The surface our antibody covers is a helical face of human FAM13B, where leucines and a phenylalanine lie among glutamines, a histidine and several charged side chains.

Here is the target sequence: IPLDELQQGGHPDNEVPFIVRHVVDYIEEHGGLEQQGLFQVNGNAETVEWLRQRYDSGEEVDLVKEADVPSAISLLRFFLQELPEPVIPGSLHIHLMQLSQDYNNEDEFGRKLRFLLQQLPPVNYSLLKFLCRFLANVASHHEEIWSANSLAAVFGPDVFHIYTDVEDMKEQEIVSRIMAGLLENYYEFF

And here is the starting antibody Fv: VH: QVQLVESGGGVVQPGRSLRLSCTASGFTFSSYGMHWVRQAPAKGLEWVATIWYDGSNKQYADSVKGRFTFSRDNSQDTLYLQLNSLRPEDTAVYYCARGDYYDSEWFSPYYFDYWGQGTMVTVSS VL: AIRMTQSPSSFSASTGDRVTITCRASQGISSYVAWYQQKSGKAPKFLIYAASTLQSGVPSRFSGSGSGTDFTLTINSLQSEDFATYYCQQYYSYPLTFGQGTRVEIT

Here is the predicted structure of the unmutated complex.
Amino acid sequence: IPLDELQQGGHPDNEVPFIVRHVVDYIEEHGGLEQQGLFQVNGNAETVEWLRQRYDSGEEVDLVKEADVPSAISLLRFFLQELPEPVIPGSLHIHLMQLSQDYNNEDEFGRKLRFLLQQLPPVNYSLLKFLCRFLANVASHHEEIWSANSLAAVFGPDVFHIYTDVEDMKEQEIVSRIMAGLLENYYEFF
Amino acid sequence: QVQLVESGGGVVQPGRSLRLSCTASGFTFSSYGMHWVRQAPAKGLEWVATIWYDGSNKQYADSVKGRFTFSRDNSQDTLYLQLNSLRPEDTAVYYCARGDYYDSEWFSPYYFDYWGQGTMVTVSS
Amino acid sequence: AIRMTQSPSSFSASTGDRVTITCRASQGISSYVAWYQQKSGKAPKFLIYAASTLQSGVPSRFSGSGSGTDFTLTINSLQSEDFATYYCQQYYSYPLTFGQGTRVEIT
């Protein structure tokens, strides 16, 4: 289901899809930021699929009783992967390549990245901002285990729908570099 | 010197298919993104599709999405555009064009610095 | 999609004239504009990128300017080989789009 169909509310508190806010709040409230190996352990596949089906049907989900942190993370990633269009739409991918060309000019890179973010549909911007705040928070709690670069490598593909095969390695590097920049400089961009 | 040579155009009935080719020479083909741009008779230019230097990302105009498929063979320095379910409004000269330069440290902007001479596709009953 | 609107659609000029062609984007596109020249029956020829940067080999009588939404191509002393159709093109976002063209004709 497209993002704009999921976020028909217009209120600031409702600009992020409920499932995303619900899952991220759960992770942050239940010690998820302090767990070693946070993104290295997949949630139980049956649990994740069952929770997914309940969110899709509009059923009430009690994550405290029915999930754990790995399952919540898996559900978040699955949500990003299953969007009909990525959070950073394919129409804007031309800007990512242009940003890469300006990497040696930090001021120009920063200005162009902010300008790109302004071109996002409002619902996409809100979701990206929310996700990057969460990931930057994870990075700040686990600097020795989870760097911005490591988190960008995990979530970058999900945000862009650009996934690794042998022929895509340079593309993955660009995606990860841009994503890491957003996490490392969160307050400059959001 | 940079050369791009299109081939494969012709006259076909609506609903049929064609496969266009573009052979490149005079530059390091595998370092460049490539594009197809078309021009209907006595009309302006319309971007059709883009493919990244390694084939990993492809973008299509809405008017052709789902019907056209862009591919490249970097070992033969050749581009292909598969045109399926052709319609009369697809009638145009089809140009291949060179665009973005890529290496490990640098990309060029996305504009069309060299163009082929074009191949004519006519879709009529 | 970002609409690029050129004006005028055509006009007549003499050799030696100063010619100005404008291009307006339907939204801000920074300086991500290229200009092309196309003579009848031939492929387009690349002239300008980044709104104002001349491609190598393009005569200095050509210049470009603009940022945001309004862009201009200027030919300062029109030559006989400059009678052609000119196109602007944005490369800010997909789909890549061209203006409708401006034909420069002999008076």

All the structures and binding effects we discuss are computed predictions, and none has been measured. Numbering runs sequentially along each chain, without an antibody scheme. We compare each variant with the incumbent, the best design so far.

We begin in CDR-H3, the third heavy-chain binding loop, with Tyr101 to Ser. The starting antibody has no reliable placement on the target, so the tyrosine has no contacts to describe. Predicted binding stays just as poor. The variant finds no placement either, and we keep the original.

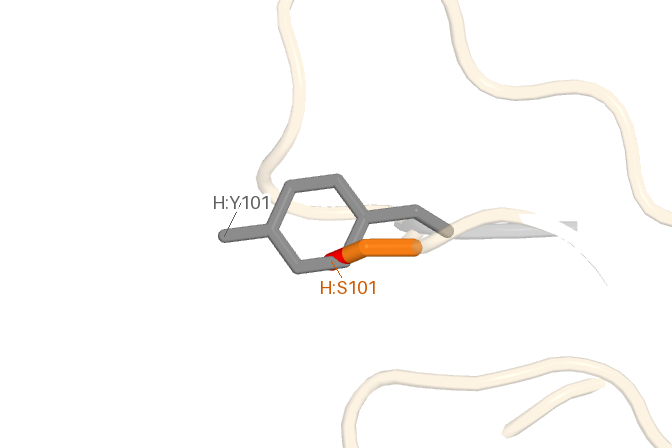
Heavy-chain Tyr101 to Ser, with no target residue near enough to draw; close-ups show old side chains in gray, new ones in orange and target residues in blue. Each close-up shows one of several predicted models, with close polar atoms joined by dashes; only those that persist from model to model count as bonds in the text.

Next come heavy-chain Ser104 to Glu and Phe107 to Trp, again with no established contacts. The predicted gain is large, and we have a new incumbent. Glu104 makes backbone hydrogen bonds with target Gln98 and Gln101, while Trp107 rests against target Lys112 and Leu116. A broad ring plausibly suits the leucine and the lysine's hydrocarbon stem, but we cannot credit either mutation alone.

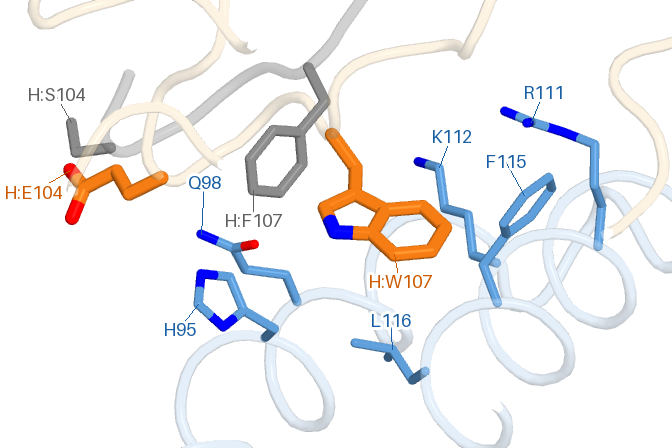
Heavy-chain Ser104 to Glu and Phe107 to Trp, beside target His95, Gln98, Lys112 and Leu116.

Now take heavy-chain Asp100 to Ser with Trp107 to Phe. The aspartate has no lasting target contact, and the tryptophan has those we just saw. Computed binding goes down sharply, and the antibody no longer docks convincingly. This version of the loop may need the larger ring, the aspartate's influence on its shape, or both.

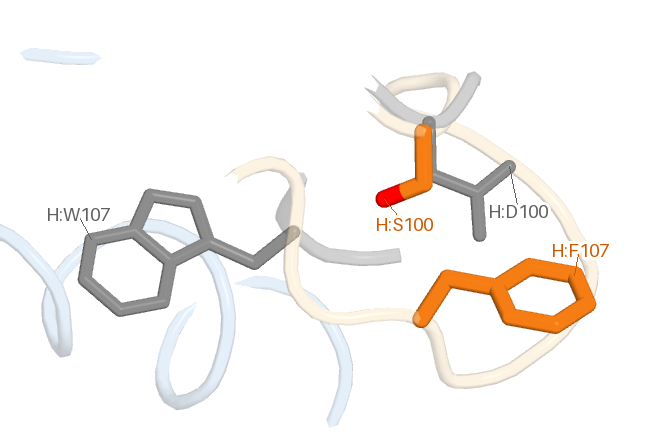
Heavy-chain Asp100 to Ser and Trp107 to Phe, with no target residue in range.

Another variant combines heavy-chain Asp100 to Ser, Glu105 to Asp and Ser108 to Ala. Of these, only Glu105 reaches the target, grazing its Gln98 and Gln101. The result is a large predicted loss, with no dependable placement. Such faint contacts do not explain it.

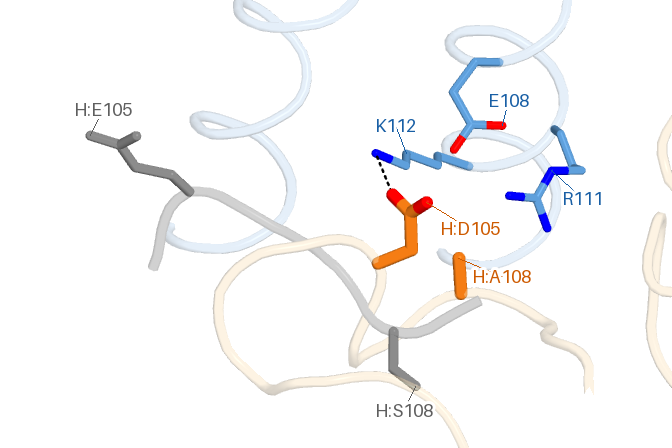
Heavy-chain Glu105 to Asp and Ser108 to Ala, near target Glu108, Arg111 and Lys112.

We turn to heavy-chain Glu104 to Gln and Trp107 to Phe, plus light-chain Tyr32 to Gln in CDR-L1. The heavy-chain pair makes the contacts described earlier, while Tyr32 lies against target Asp107 and Arg111 and hydrogen-bonds to target Glu108 and the backbone of both acidic residues. Predicted affinity is far lower, and the docking becomes uncertain. Glutamine cannot reproduce tyrosine's flat ring, which may matter, though the three mutations are inseparable here.

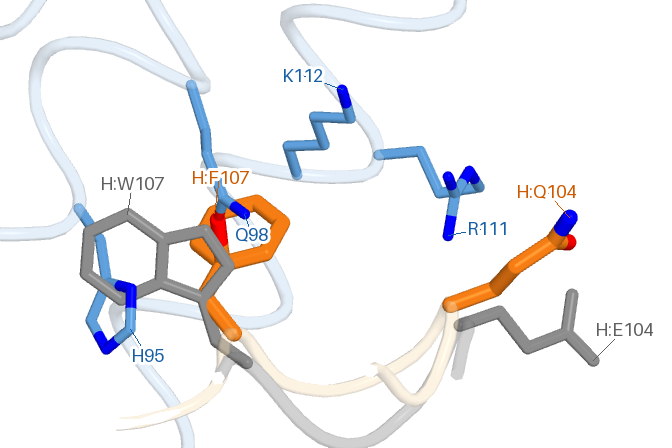
Heavy-chain Glu104 to Gln and Trp107 to Phe, with target His95, Gln98, Arg111 and Lys112.

What about heavy-chain Tyr101 to Ser on this incumbent, where the tyrosine has no steady partner on the target? It is expected to hurt badly. The model can no longer place the antibody, so perhaps the ring supports the loop's shape in this sequence.

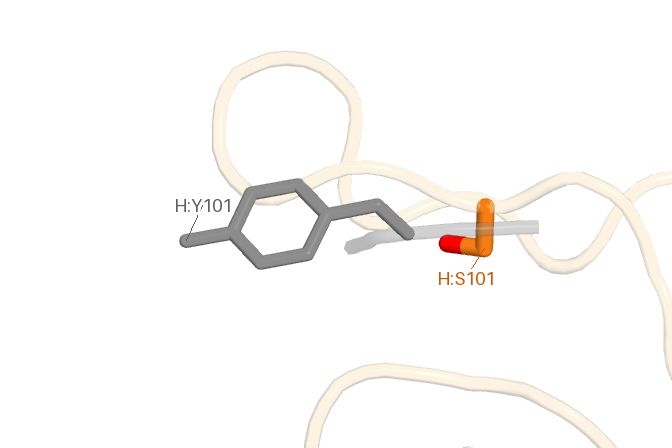
Heavy-chain Tyr101 to Ser, with no target residue close enough to show.

Consider heavy-chain Ser108 to Ala alone, where the serine also lacks a stable target contact. Computed binding goes up, and we carry this mutation forward. Ala108 brushes target Arg111, and heavy-chain Tyr53 gains a hydrogen bond to target His95. Dropping the hydroxyl may let the loop settle more comfortably.

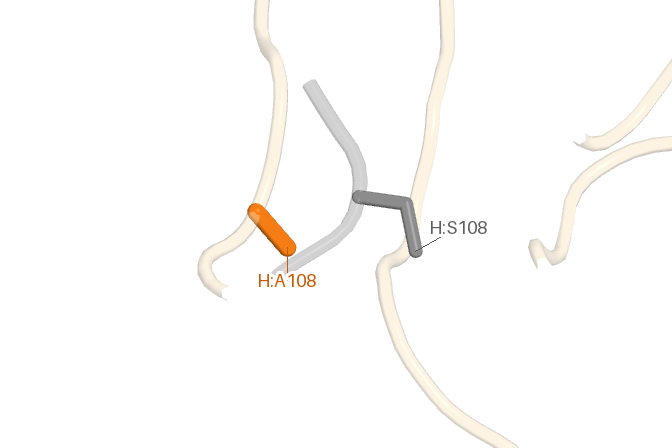
Heavy-chain Ser108 to Ala, with no target residue within drawing distance.

Next is heavy-chain Glu105 to Asp, shortening a side chain that just reaches target Gln101. This is predicted to diminish binding, so the incumbent stays. Yet Asp105 hydrogen-bonds to target Gln98 and Gln101, and heavy-chain Trp106 and Trp107 gain contacts too. The bond from heavy-chain Tyr53 to target His95 disappears, but the contacts offer no clear explanation.

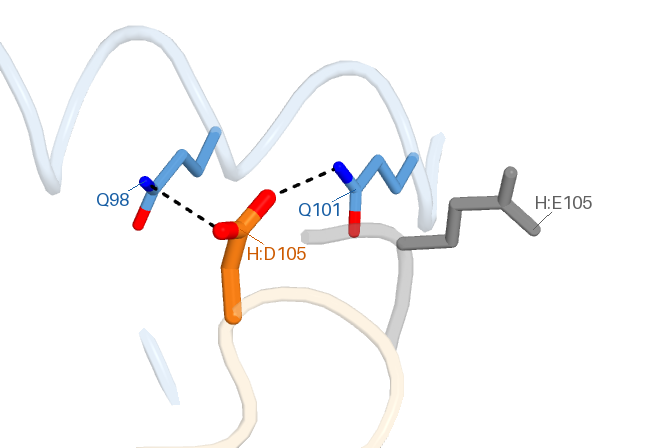
Heavy-chain Glu105 to Asp, beside target Gln98 and Gln101.

Now heavy-chain Glu105 to Asp comes with Trp106 to Tyr and Ala108 to Ser. Trp106 has no consistent target contact, while Glu105 and Ala108 skim target Gln101 and Arg111, respectively. Predicted affinity is about the same, and we keep the incumbent. Asp105 makes a backbone hydrogen bond with target Gln101, and Tyr106 and Ser108 touch only lightly. New contacts elsewhere, including heavy-chain Trp107 against target Phe115, may offset the lost heavy-chain Tyr53 bond.

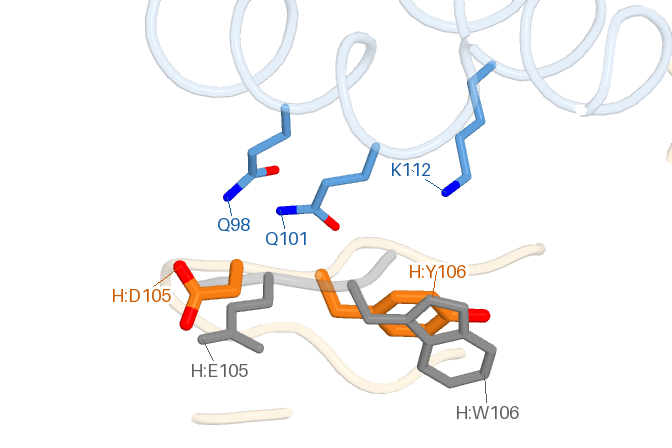
Heavy-chain Glu105 to Asp and Trp106 to Tyr, with target Gln98, Gln101 and Lys112.

Suppose heavy-chain Glu105 to Asp is paired with Tyr102 to Gly. This tyrosine leans on target His95 and hydrogen-bonds to target Gln98. We get a large predicted loss, with no trustworthy docking. Glycine removes the ring and loosens the backbone, which may be why the pair fares worse than Asp105 alone.

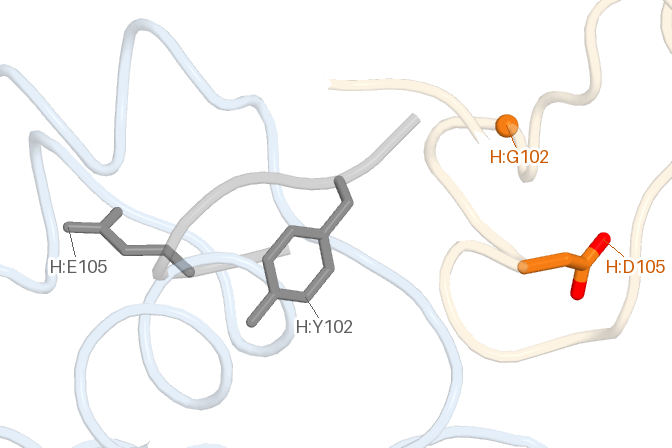
Heavy-chain Tyr102 to Gly and Glu105 to Asp, with no target residue near enough to appear.

The next variant carries heavy-chain Gly99 to Asp, Asp100 to Ser, Glu105 to Asp, Trp107 to Phe and Ala108 to Ser. Among the old residues only Trp107 is well engaged, lying on target Lys112 and Leu116 with a backbone hydrogen bond to the lysine. Together they are predicted to boost binding, and all five enter the incumbent. Asp105 makes a backbone hydrogen bond with target Gln98, which heavy-chain Trp106 now rests against, but Asp99, Ser100 and Phe107 have no steady target contact. Notice that several of these mutations appeared in losing variants. Moving the aspartate along by one position may reshape the loop to accommodate them, although nothing isolates that effect.

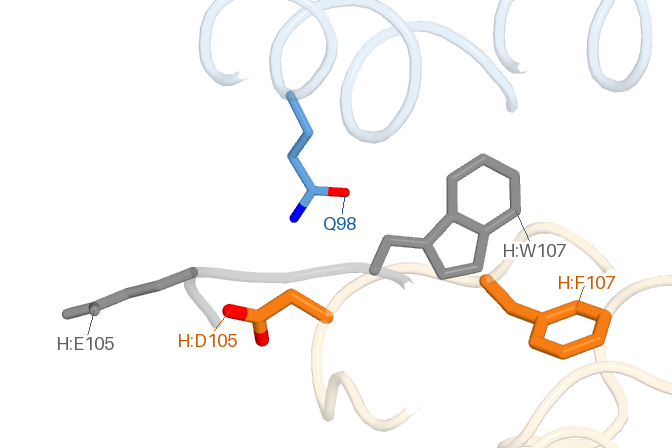
Heavy-chain Trp107 to Phe and Glu105 to Asp, near target Gln98.

We move to light-chain Ser30 to Asn in CDR-L1 and Tyr94 to Leu in CDR-L3. Ser30 hydrogen-bonds to target Asp107, and Tyr94 sits against target Phe115 and Gln118. Predicted affinity is probably lower, so neither is kept. Asn30 touches target Asp107 without the hydrogen bond. Leu94 retains the Phe115 contact and a backbone hydrogen bond with Gln118, but stops packing against that glutamine, and heavy-chain Trp52 and Gln59 lose contacts too. The original pair seems to fit this partly polar patch better.

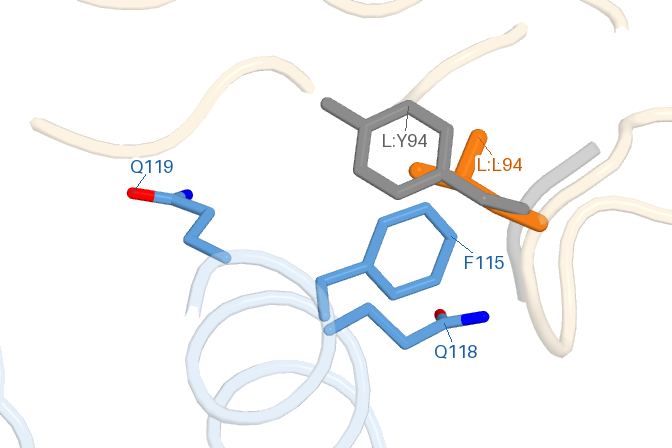
Light-chain Tyr94 to Leu, with target Phe115, Gln118 and Gln119.

Now we test heavy-chain Phe107 to Trp alone, starting from a ring with no persistent target contact. Computed binding is essentially unchanged, and phenylalanine stays. The tryptophan hydrogen-bonds to target His95 and Gln98 and presses against target His95, Lys112 and Leu116. Burying polar groups means giving up bonds to water, which may cancel the benefit.

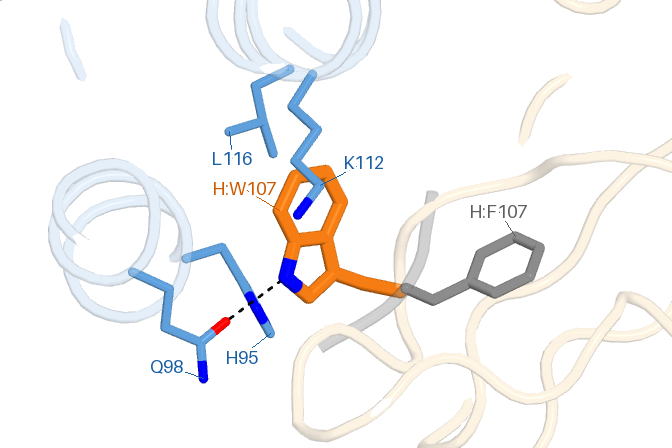
Heavy-chain Phe107 to Trp, among target His95, Gln98, Lys112 and Leu116.

Then come heavy-chain Trp106 to Tyr and Ser108 to Ala. Here Trp106 covers target His95, Gln98 and Lys112, while Ser108 grazes target Arg111. There is no appreciable predicted gain or loss, so the incumbent stands. Ala108 tucks against target Lys112 and Phe115, while Tyr106 holds no steady contact, and the two effects may balance.

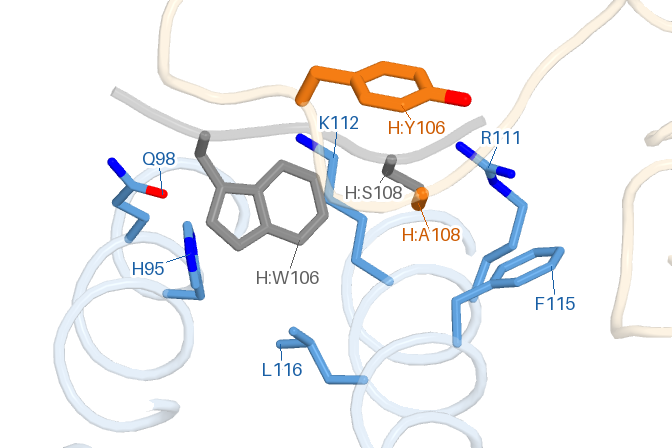
Heavy-chain Trp106 to Tyr and Ser108 to Ala, near target His95, Gln98, Lys112 and Phe115.

Pair heavy-chain Ser108 to Ala instead with Tyr101 to Ser, whose ring still has no regular target partner. The combination is expected to help slightly, and it becomes the incumbent. Ala108 again meets target Lys112 and Phe115, and heavy-chain Phe107 gains contact with target His95 and Leu99. The methyl group plausibly suits this nonpolar spot, though we cannot divide the credit. Ser101 stays unengaged, and the remodelled loop apparently tolerates it.

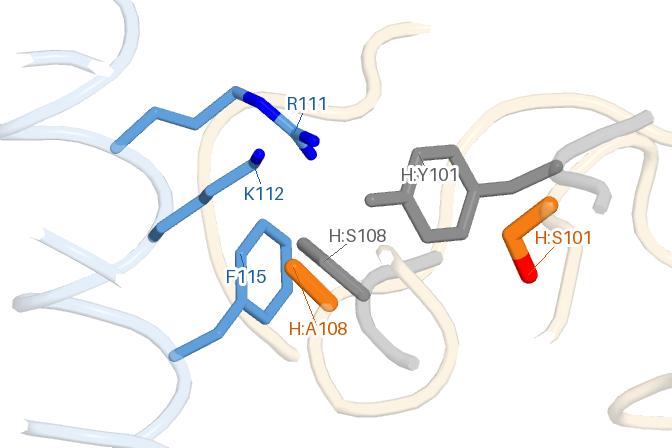
Heavy-chain Ser108 to Ala and Tyr101 to Ser, with target Arg111, Lys112 and Phe115.

Take heavy-chain Tyr102 to Gly, Asp103 to Tyr and Ala108 to Ser. Only the alanine is consistently touching the target, at Lys112 and Phe115. Computed binding goes down slightly, and the variant is set aside. Gly102 remains unengaged, Tyr103 makes a backbone hydrogen bond with target Gln98, and Ser108 hydrogen-bonds to target Arg111. These bonds may not repay the lost packing, including that of heavy-chain Phe107 against target Leu116.

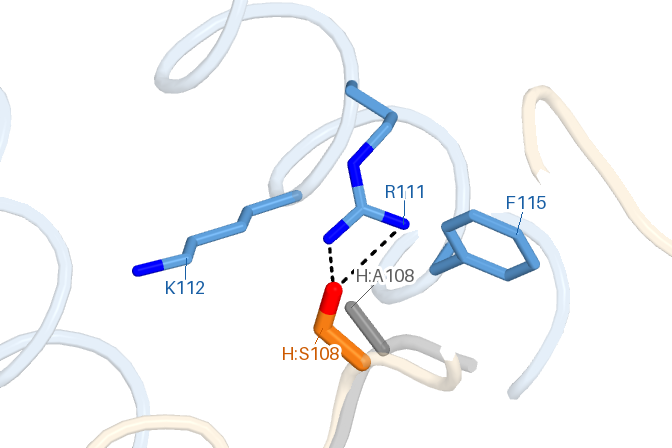
Heavy-chain Ala108 to Ser, beside target Arg111, Lys112 and Phe115.

Our best design therefore carries heavy-chain Gly99 to Asp, Asp100 to Ser, Tyr101 to Ser, Ser104 to Glu, Glu105 to Asp and Ser108 to Ala. Its predicted affinity is far higher than at the start, with moderate confidence in the modelled interface.

Here is its sequence: VH: QVQLVESGGGVVQPGRSLRLSCTASGFTFSSYGMHWVRQAPAKGLEWVATIWYDGSNKQYADSVKGRFTFSRDNSQDTLYLQLNSLRPEDTAVYYCARDSSYDEDWFAPYYFDYWGQGTMVTVSS VL: AIRMTQSPSSFSASTGDRVTITCRASQGISSYVAWYQQKSGKAPKFLIYAASTLQSGVPSRFSGSGSGTDFTLTINSLQSEDFATYYCQQYYSYPLTFGQGTRVEIT

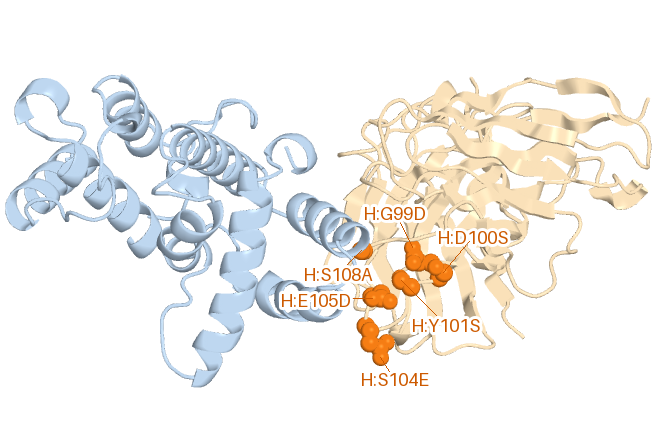
The whole final complex, with the target in pale blue, the antibody in pale orange and side chains that differ from the start as orange spheres.

So what does this target want? The predictions favor aromatic and small nonpolar side chains over its Leu99, Phe115 and Leu116, supplied by heavy-chain Trp52, Phe107, Ala108 and Pro109 and light-chain Tyr94 and Leu96. Tryptophan can do about as well at heavy-chain 107, and alanine tends to be preferred over serine at 108.

Around that patch, they favor tyrosines and polar partners. Heavy-chain Tyr110 and light-chain Ser30, Tyr32, Tyr91 and Tyr92 engage the charged stretch of target Asp107, Glu108, Arg111 and Arg114. Heavy-chain Asp105 forms a salt bridge with target Lys112 in the final loop, although it was a predicted loss when introduced alone.

They argue against combinations that strip away engaged tyrosines, such as light-chain Tyr32 and probably Tyr94, and against judging a mutation by its added hydrogen bonds. Above all, they favor treating CDR-H3 as a unit, since even a residue with no steady target contact can be essential in one loop sequence and dispensable in another.